An antibody against a fibronectin type III domain

How does an antibody hold a surface made of beta strands, acidic side chains and scattered nonpolar patches? Backbone groups need hydrogen-bond partners, carboxylates need water or positive charge, and nonpolar patches reward a close fit. That is the problem posed by this fibronectin type III domain-containing protein from Natrinema zhouii. All structures and binding outcomes here are computational estimates, and none has been measured.

The target sequence: MNDNNSEGEFTLHRDGSQIATLDFSETQYTDTGTTADGEKYDYTLERDTGDATASSGVSSAMTELPAPTSLSADAVSTTEVDLSWTATHNNGDTRVEYRESDAGSWTTFSTISRNTEAETVTGLLNGEQYDARVVAQTDHTETEDQ

The starting antibody Fv: VH: QVQLQESGPGLVKPSETLSLTCTVSGGSINIGTYPLGWIRQPPGKGLEWIGSIYFLRRTSYNPSLKSRVTISVDTSKNQFSLKMNSMTAADTAVYYCARYGDNDGGIVSVFGGGYFDYWGQGTLVTVSS VL: QSALTQPPSVSGAPGQRVAISCTGSSANIGVKGRVHWYQQLPRTAPKLLIYGTNKRPSGVPDRFSGSQSGTSASLVITGLQPEDEADYFCQSFDLSLLGDVFGTGTKVTVL

Here is the predicted structure of the unmutated complex.
Amino acid sequence: MNDNNSEGEFTLHRDGSQIATLDFSETQYTDTGTTADGEKYDYTLERDTGDATASSGVSSAMTELPAPTSLSADAVSTTEVDLSWTATHNNGDTRVEYRESDAGSWTTFSTISRNTEAETVTGLLNGEQYDARVVAQTDHTETEDQ
Amino acid sequence: QVQLQESGPGLVKPSETLSLTCTVSGGSINIGTYPLGWIRQPPGKGLEWIGSIYFLRRTSYNPSLKSRVTISVDTSKNQFSLKMNSMTAADTAVYYCARYGDNDGGIVSVFGGGYFDYWGQGTLVTVSS
Amino acid sequence: QSALTQPPSVSGAPGQRVAISCTGSSANIGVKGRVHWYQQLPRTAPKLLIYGTNKRPSGVPDRFSGSQSGTSASLVITGLQPEDEADYFCQSFDLSLLGDVFGTGTKVTVL
């Protein structure tokens, strides 16, 4: 924050666009204009005294990325499972993953639209148990079903 | 708190059909999130899984009982049911309804493997001639 | 009839440690099927004690713990209390049956 040793206003900018005007006595601001889940926003303060403009360094914040909820599985055969869930995020897409039970890493089966709430996982090996999950993702973050 | 309560006849004649109903209170039936099952316990003996009902009303039954068991759900009455044909003395047991618990941290076991988080009190069914 | 095998009984004095084994097969515990445990007090319904092999529901004391390895699982009770006298059952999913299987049950006696 730039030093304000006289009267003046601060302007708050999000991604280079002004979103508010603050006086020097204000110490916090809640940005309600950010609606995309799991998105990064860069903020600067500018102080304008009429003669000069000074700018803060960039501070970044990220909105929450709601995870999909209520994941369930219904084995259609010994090699296929129907998954269903509730989609919760308004940005990005959904990754469907599986693994042999308790394996250390996940295999991506598909990446699908954020609005999709079901997927059939195929090609599983007969006689093996698997875990599955669905993961919300954007370019900046990801969350798995809780 | 979710509660389960079995109801039905305590005495059944050999060869007749047992019908039991489990009434859920303190919450709604949602087999998409919480599948439902029936388990029985002969007096002085262990637990035997009878069958379960999952989302889309898909059922899975103990293979030794499958030919004579039907499990169904009536969401408008918040109830689910067990029907077992051709009862014999070997079917004398306490019958429990139970609900599977929620997924473990957003990870599901693909072919089953849930735990039962709520159990009914159980109802004794005696099969006698 | 497939069942998970448990010892019929174990006993211990108050304050002691007891362990209950649950032995399965390559079709259930051996495919890393998670193991659940239930406590059944006399004349009552079973109650969930351990789920997901080693997790305790709210209200279950930390003196109860679970583990699994290979085709077997174990429930351990430390600091045995008189109220722990009950029957204990393990449970897993069996891929060959496509269904749940319970253990044969273990009676814990507190001396």

Numbering runs sequentially along each chain. Antibody residues are marked VH or VL, and unmarked residues are the target's. Each mutant is compared with the parent sequence, the best design so far.

We begin with VH N103→Y in CDR-H3, where the asparagine hydrogen-bonds to the backbone of L71. The mutant is predicted to bind more loosely. It has no reliable pose, so whether the larger ring disrupts that bond is unknown.

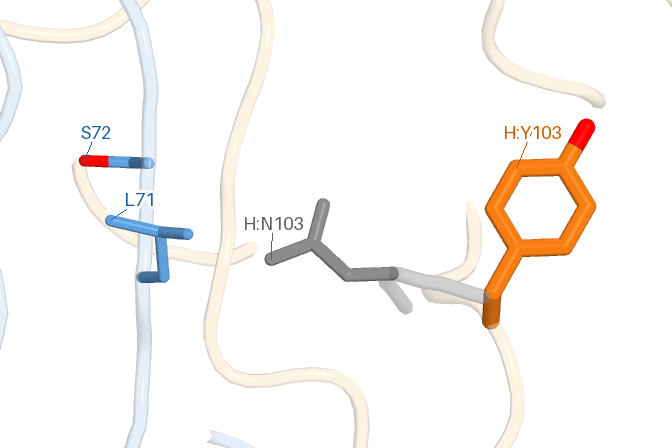
VH N103→Y overlaid on the parent pose near L71 and S72, with the old side chain gray, the new one orange and the target blue. Here and below, any dashes link polar atoms that lie close in one sampled model; only those that persist from model to model count as bonds in the text.

VL L95→R replaces a CDR-L3 leucine lying against G127, E128 and Q129. The short version: likely worse binding. The complex cannot be modelled with confidence, but a long, charged side chain may be a poor stand-in for leucine's compact nonpolar surface.

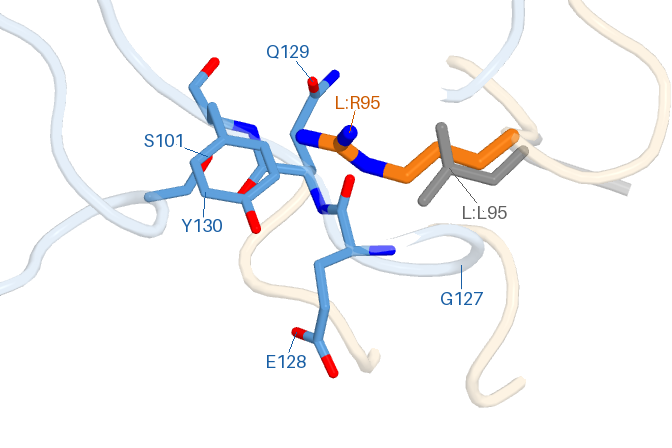
VL L95→R overlaid on the parent pose near G127, E128 and Q129.

VL L95→I swaps the same leucine for its isomer. With this substitution, contact with the target should weaken. Again no dependable pose emerges. Isoleucine is just as nonpolar but branches nearer the backbone, which suggests that shape matters here.

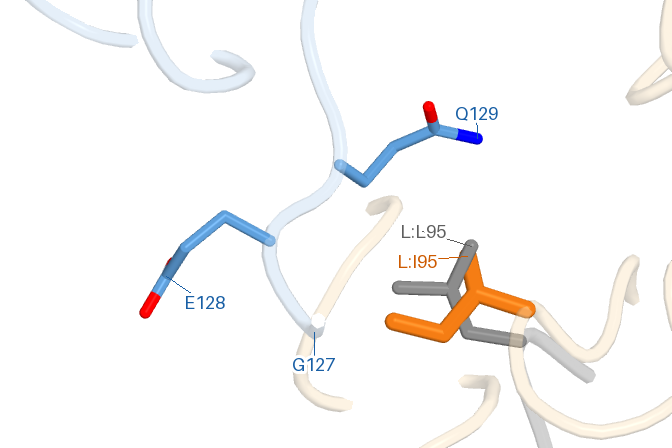
VL L95→I overlaid on the parent pose beside G127, E128 and Q129.

The next mutant combines VH I107→V, V108→I and G113→S in CDR-H3. VH I107 touches W106 and D131, while VH G113 has no stable contact. VH V108 nestles against L71, A73 and A132, pairing backbones with A132. Predicted binding is lower. The placement is uncertain, and no single substitution can be blamed.

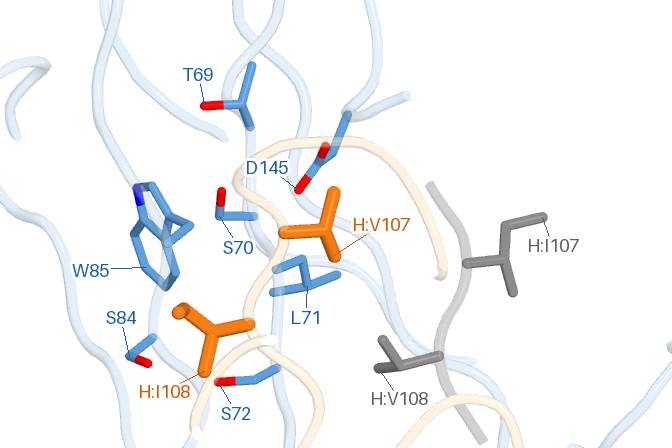
VH V108→I and I107→V overlaid on the parent pose near L71, S72 and W85.

VH T33→N, I107→W and F111→E also arrive together. VH T33 grazes S70, VH I107 meets W106 and D131, and VH F111 lies among A75, T78, T79, L124, Q129 and Y130. The modelled grip loosens, with no trustworthy pose. Putting a carboxylate in the phenylalanine's partly nonpolar site is a plausible cost, though the other substitutions may contribute.

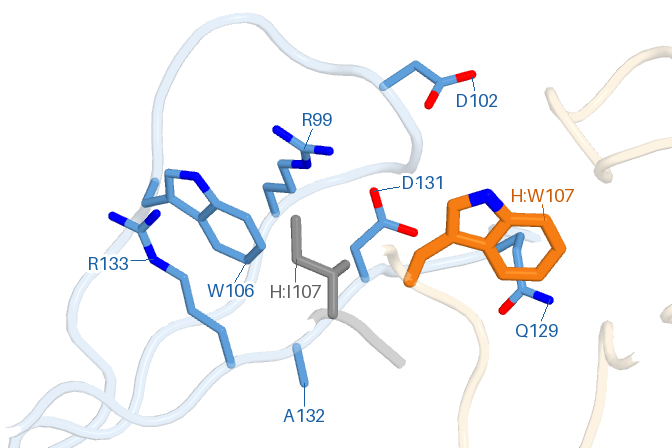
VH I107→W overlaid on the parent pose near W106, D131 and R133.

VH G114→R changes a CDR-H3 glycine with no lasting target contact. This mutant is predicted to bind more tightly and becomes the parent sequence. The arginine only brushes S72 and A73, but VL K32 gains a salt bridge to D102, and VH Y54 meets D74 as VH F55 and R58 lose their packing there. The benefit may be indirect, from a less flexible loop or added positive charge near an acidic target.

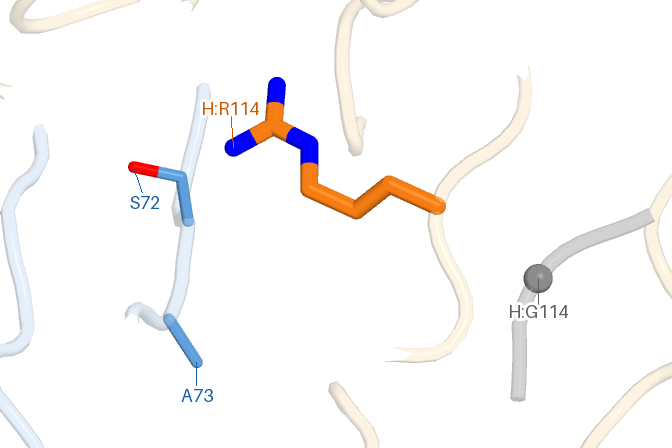
VH G114→R beside S72 and A73.

Next come VH D104→T, I107→L and S109→I. VH D104 has no regular partner, VH I107 rests on W106 and D131, and VH S109 skims A73 and Q129 through D131. The likely result is much worse binding. Without a credible pose, the cause stays unresolved, although isoleucine could crowd the serine's place beside the strand.

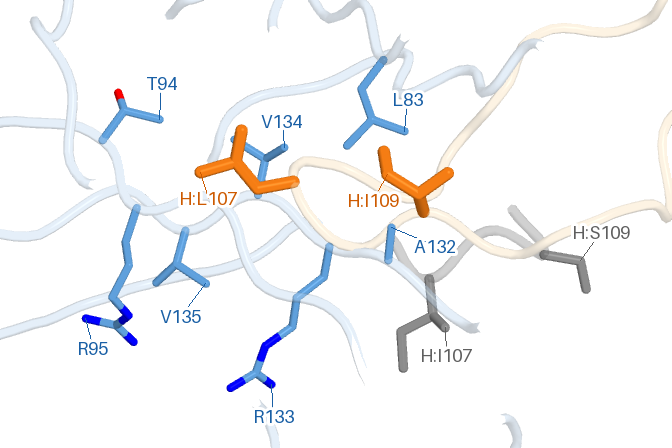
VH I107→L and S109→I overlaid on the parent pose near A132, R133 and V134.

VH V108→L alters only the valine that contacts L71, A73 and A132. Contact with the target should weaken sharply. No convincing pose is found. Valine favors strand geometry and is smaller than leucine or isoleucine, so a snug site beside the backbone pairing would fit both mutants tried here.

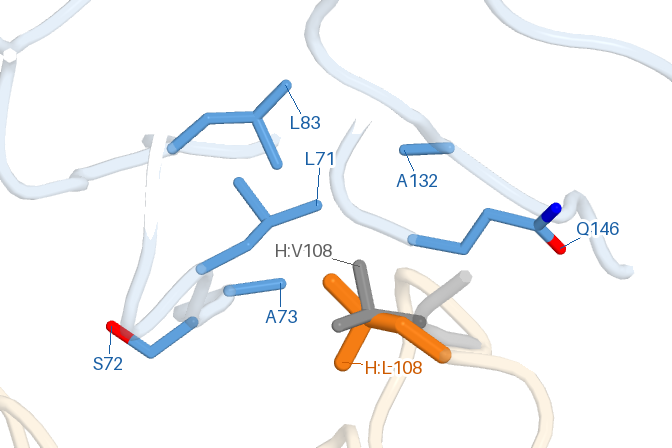
VH V108→L near L71, A73 and A132.

VH N103→Y returns on the parent carrying VH R114, again replacing the hydrogen-bond partner of L71. Predicted binding is about steady, and the parent stays. Tyrosine leans on S72 and bonds to the A73 backbone, while some packing elsewhere is lost. This looks like an even trade, and the contrast with its earlier outing suggests that context matters.

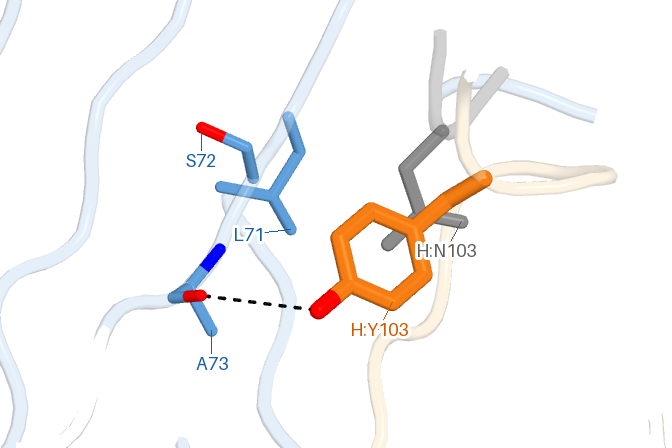
VH N103→Y beside L71, S72 and A73.

VL L98→F changes a CDR-L3 leucine that currently touches S77 and T78. The predicted grip tightens greatly, and this mutant becomes the parent. Phenylalanine keeps T78 and reaches A75, while VH F55 regains D74. The broad ring probably covers the alanine and threonine methyl groups better, on a patch that VH F111 also uses.

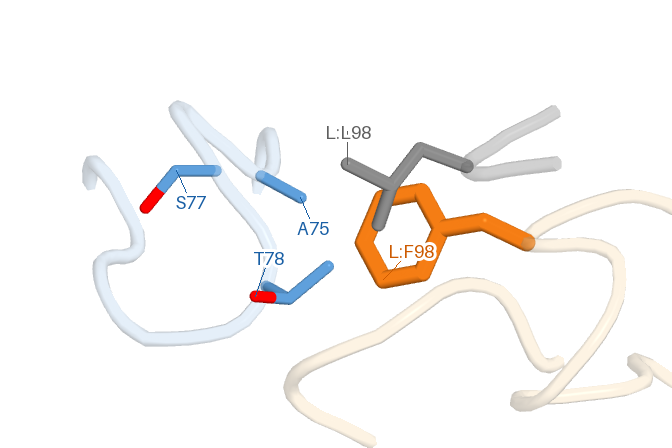
VL L98→F beside A75, S77 and T78.

VH F55→H, VH I107→N and VL V31→N replace side chains lying against D74, against W106 and D131, and against Q129, respectively. The mutant is expected to bind far more loosely. The histidine hardly reaches D74, VH N107 keeps only W106, and the salt bridge from VH R58 to D82 disappears. VL N31 adds a hydrogen bond to the G127 backbone, but that may not repay the cost of stripping water from the new polar groups.

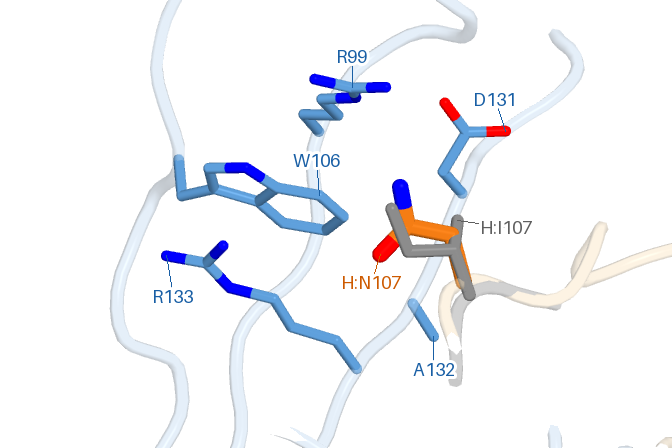
VH I107→N near W106, D131 and R133.

Another mutant joins VH G32→K, N103→Y and I107→V. In the parent, the CDR-H1 glycine grazes S72, the asparagine sits against S72, and the isoleucine meets W106 and D131. Binding is likely better, and all three carry forward. Lysine lightly touches S84, tyrosine adds its bond to the A73 backbone, and valine preserves the isoleucine's contacts. The extra bond may help, but tyrosine alone gave no gain earlier, so the credit belongs to the set.

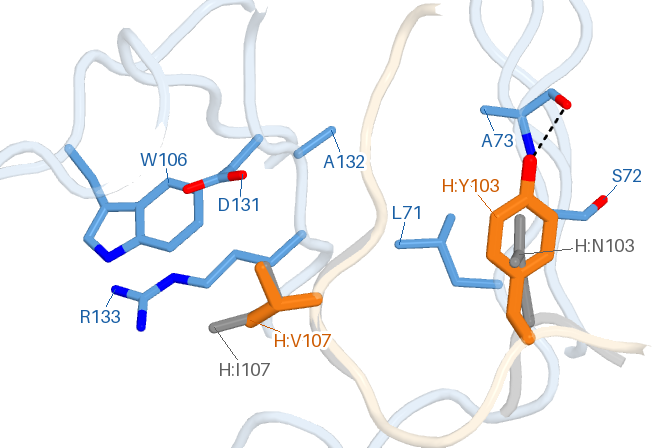
VH I107→V and N103→Y with S72, A73, W106 and D131.

VL L95→R is tried on this new parent, where leucine still covers G127, E128 and Q129. Contact should weaken. Arginine hydrogen-bonds to the E128 backbone without forming a salt bridge, and both the leucine's packing and the bridge from VH R58 to D82 are lost. As with the earlier substitutions here, leucine's particular fit seems hard to replace.

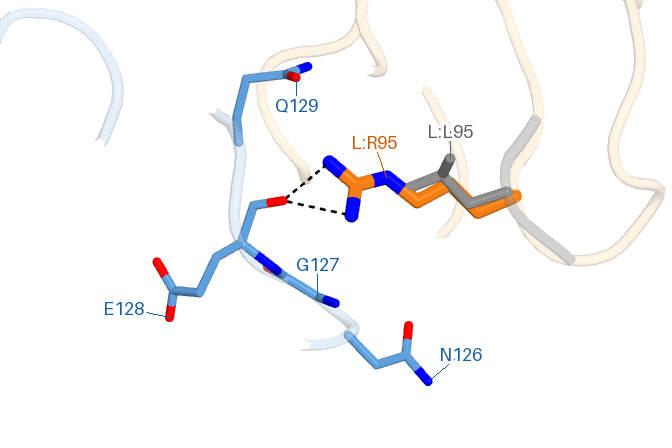
VL L95→R near G127, E128 and Q129, with the parent overlaid on the mutant's pose.

VL K32→G removes a CDR-L1 side chain resting on S101. Computed binding is lower. Glycine scarcely reaches S101, and VL R34 gains a salt bridge to D131 but also approaches the like-charged R99. Lost packing, lost charge and a floppier loop could each contribute.

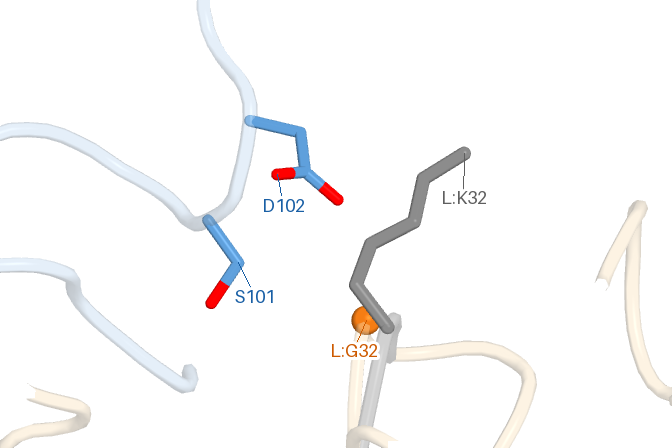
VL K32→G near S101 and D102.

VH D102→Q neutralizes a CDR-H3 residue with no persistent target contact. The predicted grip neither tightens nor loosens appreciably, so the parent stays. Glutamine finds no partner either, and charge this far from the surface seems to matter little.

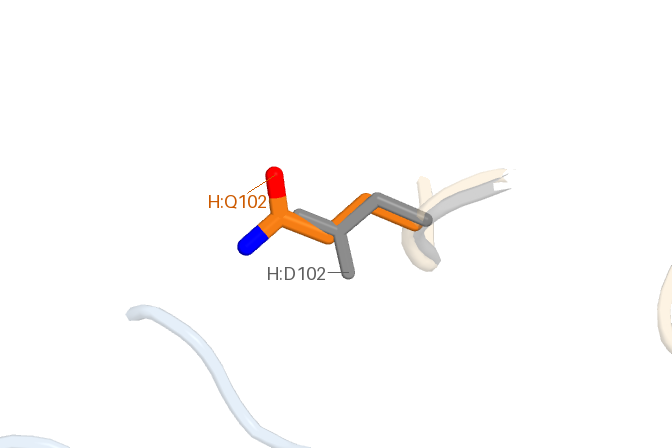
VH D102→Q, with no target residue close enough to draw.

VL F98→L reverts the ring that lies on A75 and T78. The mutant is predicted to bind more loosely. Leucine keeps only T78, while VH R58 loses its bridge to D82 and VH Y103 its bond to A73. This supports the idea that the ring both covers its own patch and steadies the wider interface.

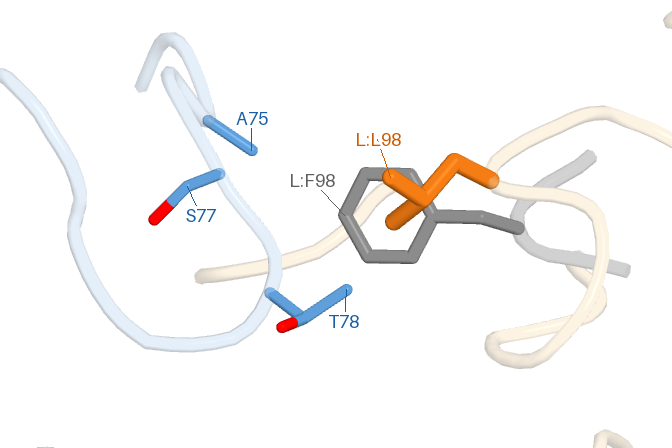
VL F98→L beside A75, S77 and T78.

The best design carries VH G32→K, N103→Y, I107→V and G114→R, plus VL L98→F. It has a confidently modelled interface and is predicted to bind far better than the start.

Its sequence: VH: QVQLQESGPGLVKPSETLSLTCTVSGGSINIKTYPLGWIRQPPGKGLEWIGSIYFLRRTSYNPSLKSRVTISVDTSKNQFSLKMNSMTAADTAVYYCARYGDYDGGVVSVFGGRYFDYWGQGTLVTVSS VL: QSALTQPPSVSGAPGQRVAISCTGSSANIGVKGRVHWYQQLPRTAPKLLIYGTNKRPSGVPDRFSGSQSGTSASLVITGLQPEDEADYFCQSFDLSLFGDVFGTGTKVTVL

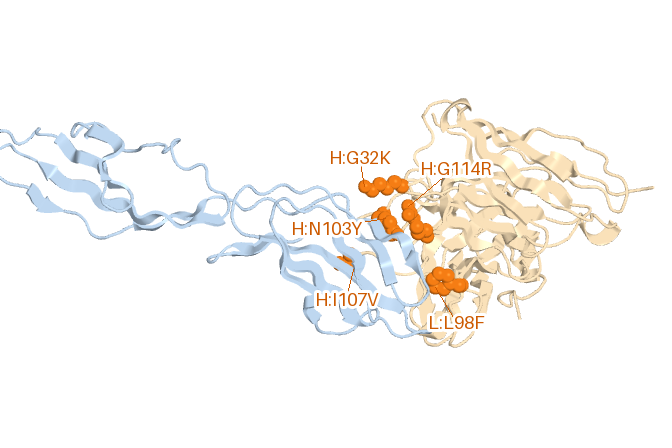
The final complex, with the target pale blue, the antibody pale orange and substituted side chains as orange spheres.

The predictions favor a CDR-H3 that pairs with the target's strand, with VH V108 and V110 bonding to the backbones of A132 and Y130. Around that core, they favor aromatic rings at VH 111 and VL 98 over A75 and T78, leucine at VL 95 against G127 through Q129, and a compact nonpolar residue at VH 107 against W106. Tyrosine at VH 103 suits S72 and A73 in the right context. Positive charge completes the modelled interface: VH R58 bridges D74 and D82, VL R34 bridges D102, VL K32 rests on S101, and VH R114 appears to help indirectly.

The predictions disfavor enlarging VH V108, reshaping VL L95, shrinking VL F98 or K32, and trading several nonpolar contacts for polar ones, even when a new hydrogen bond comes with the trade.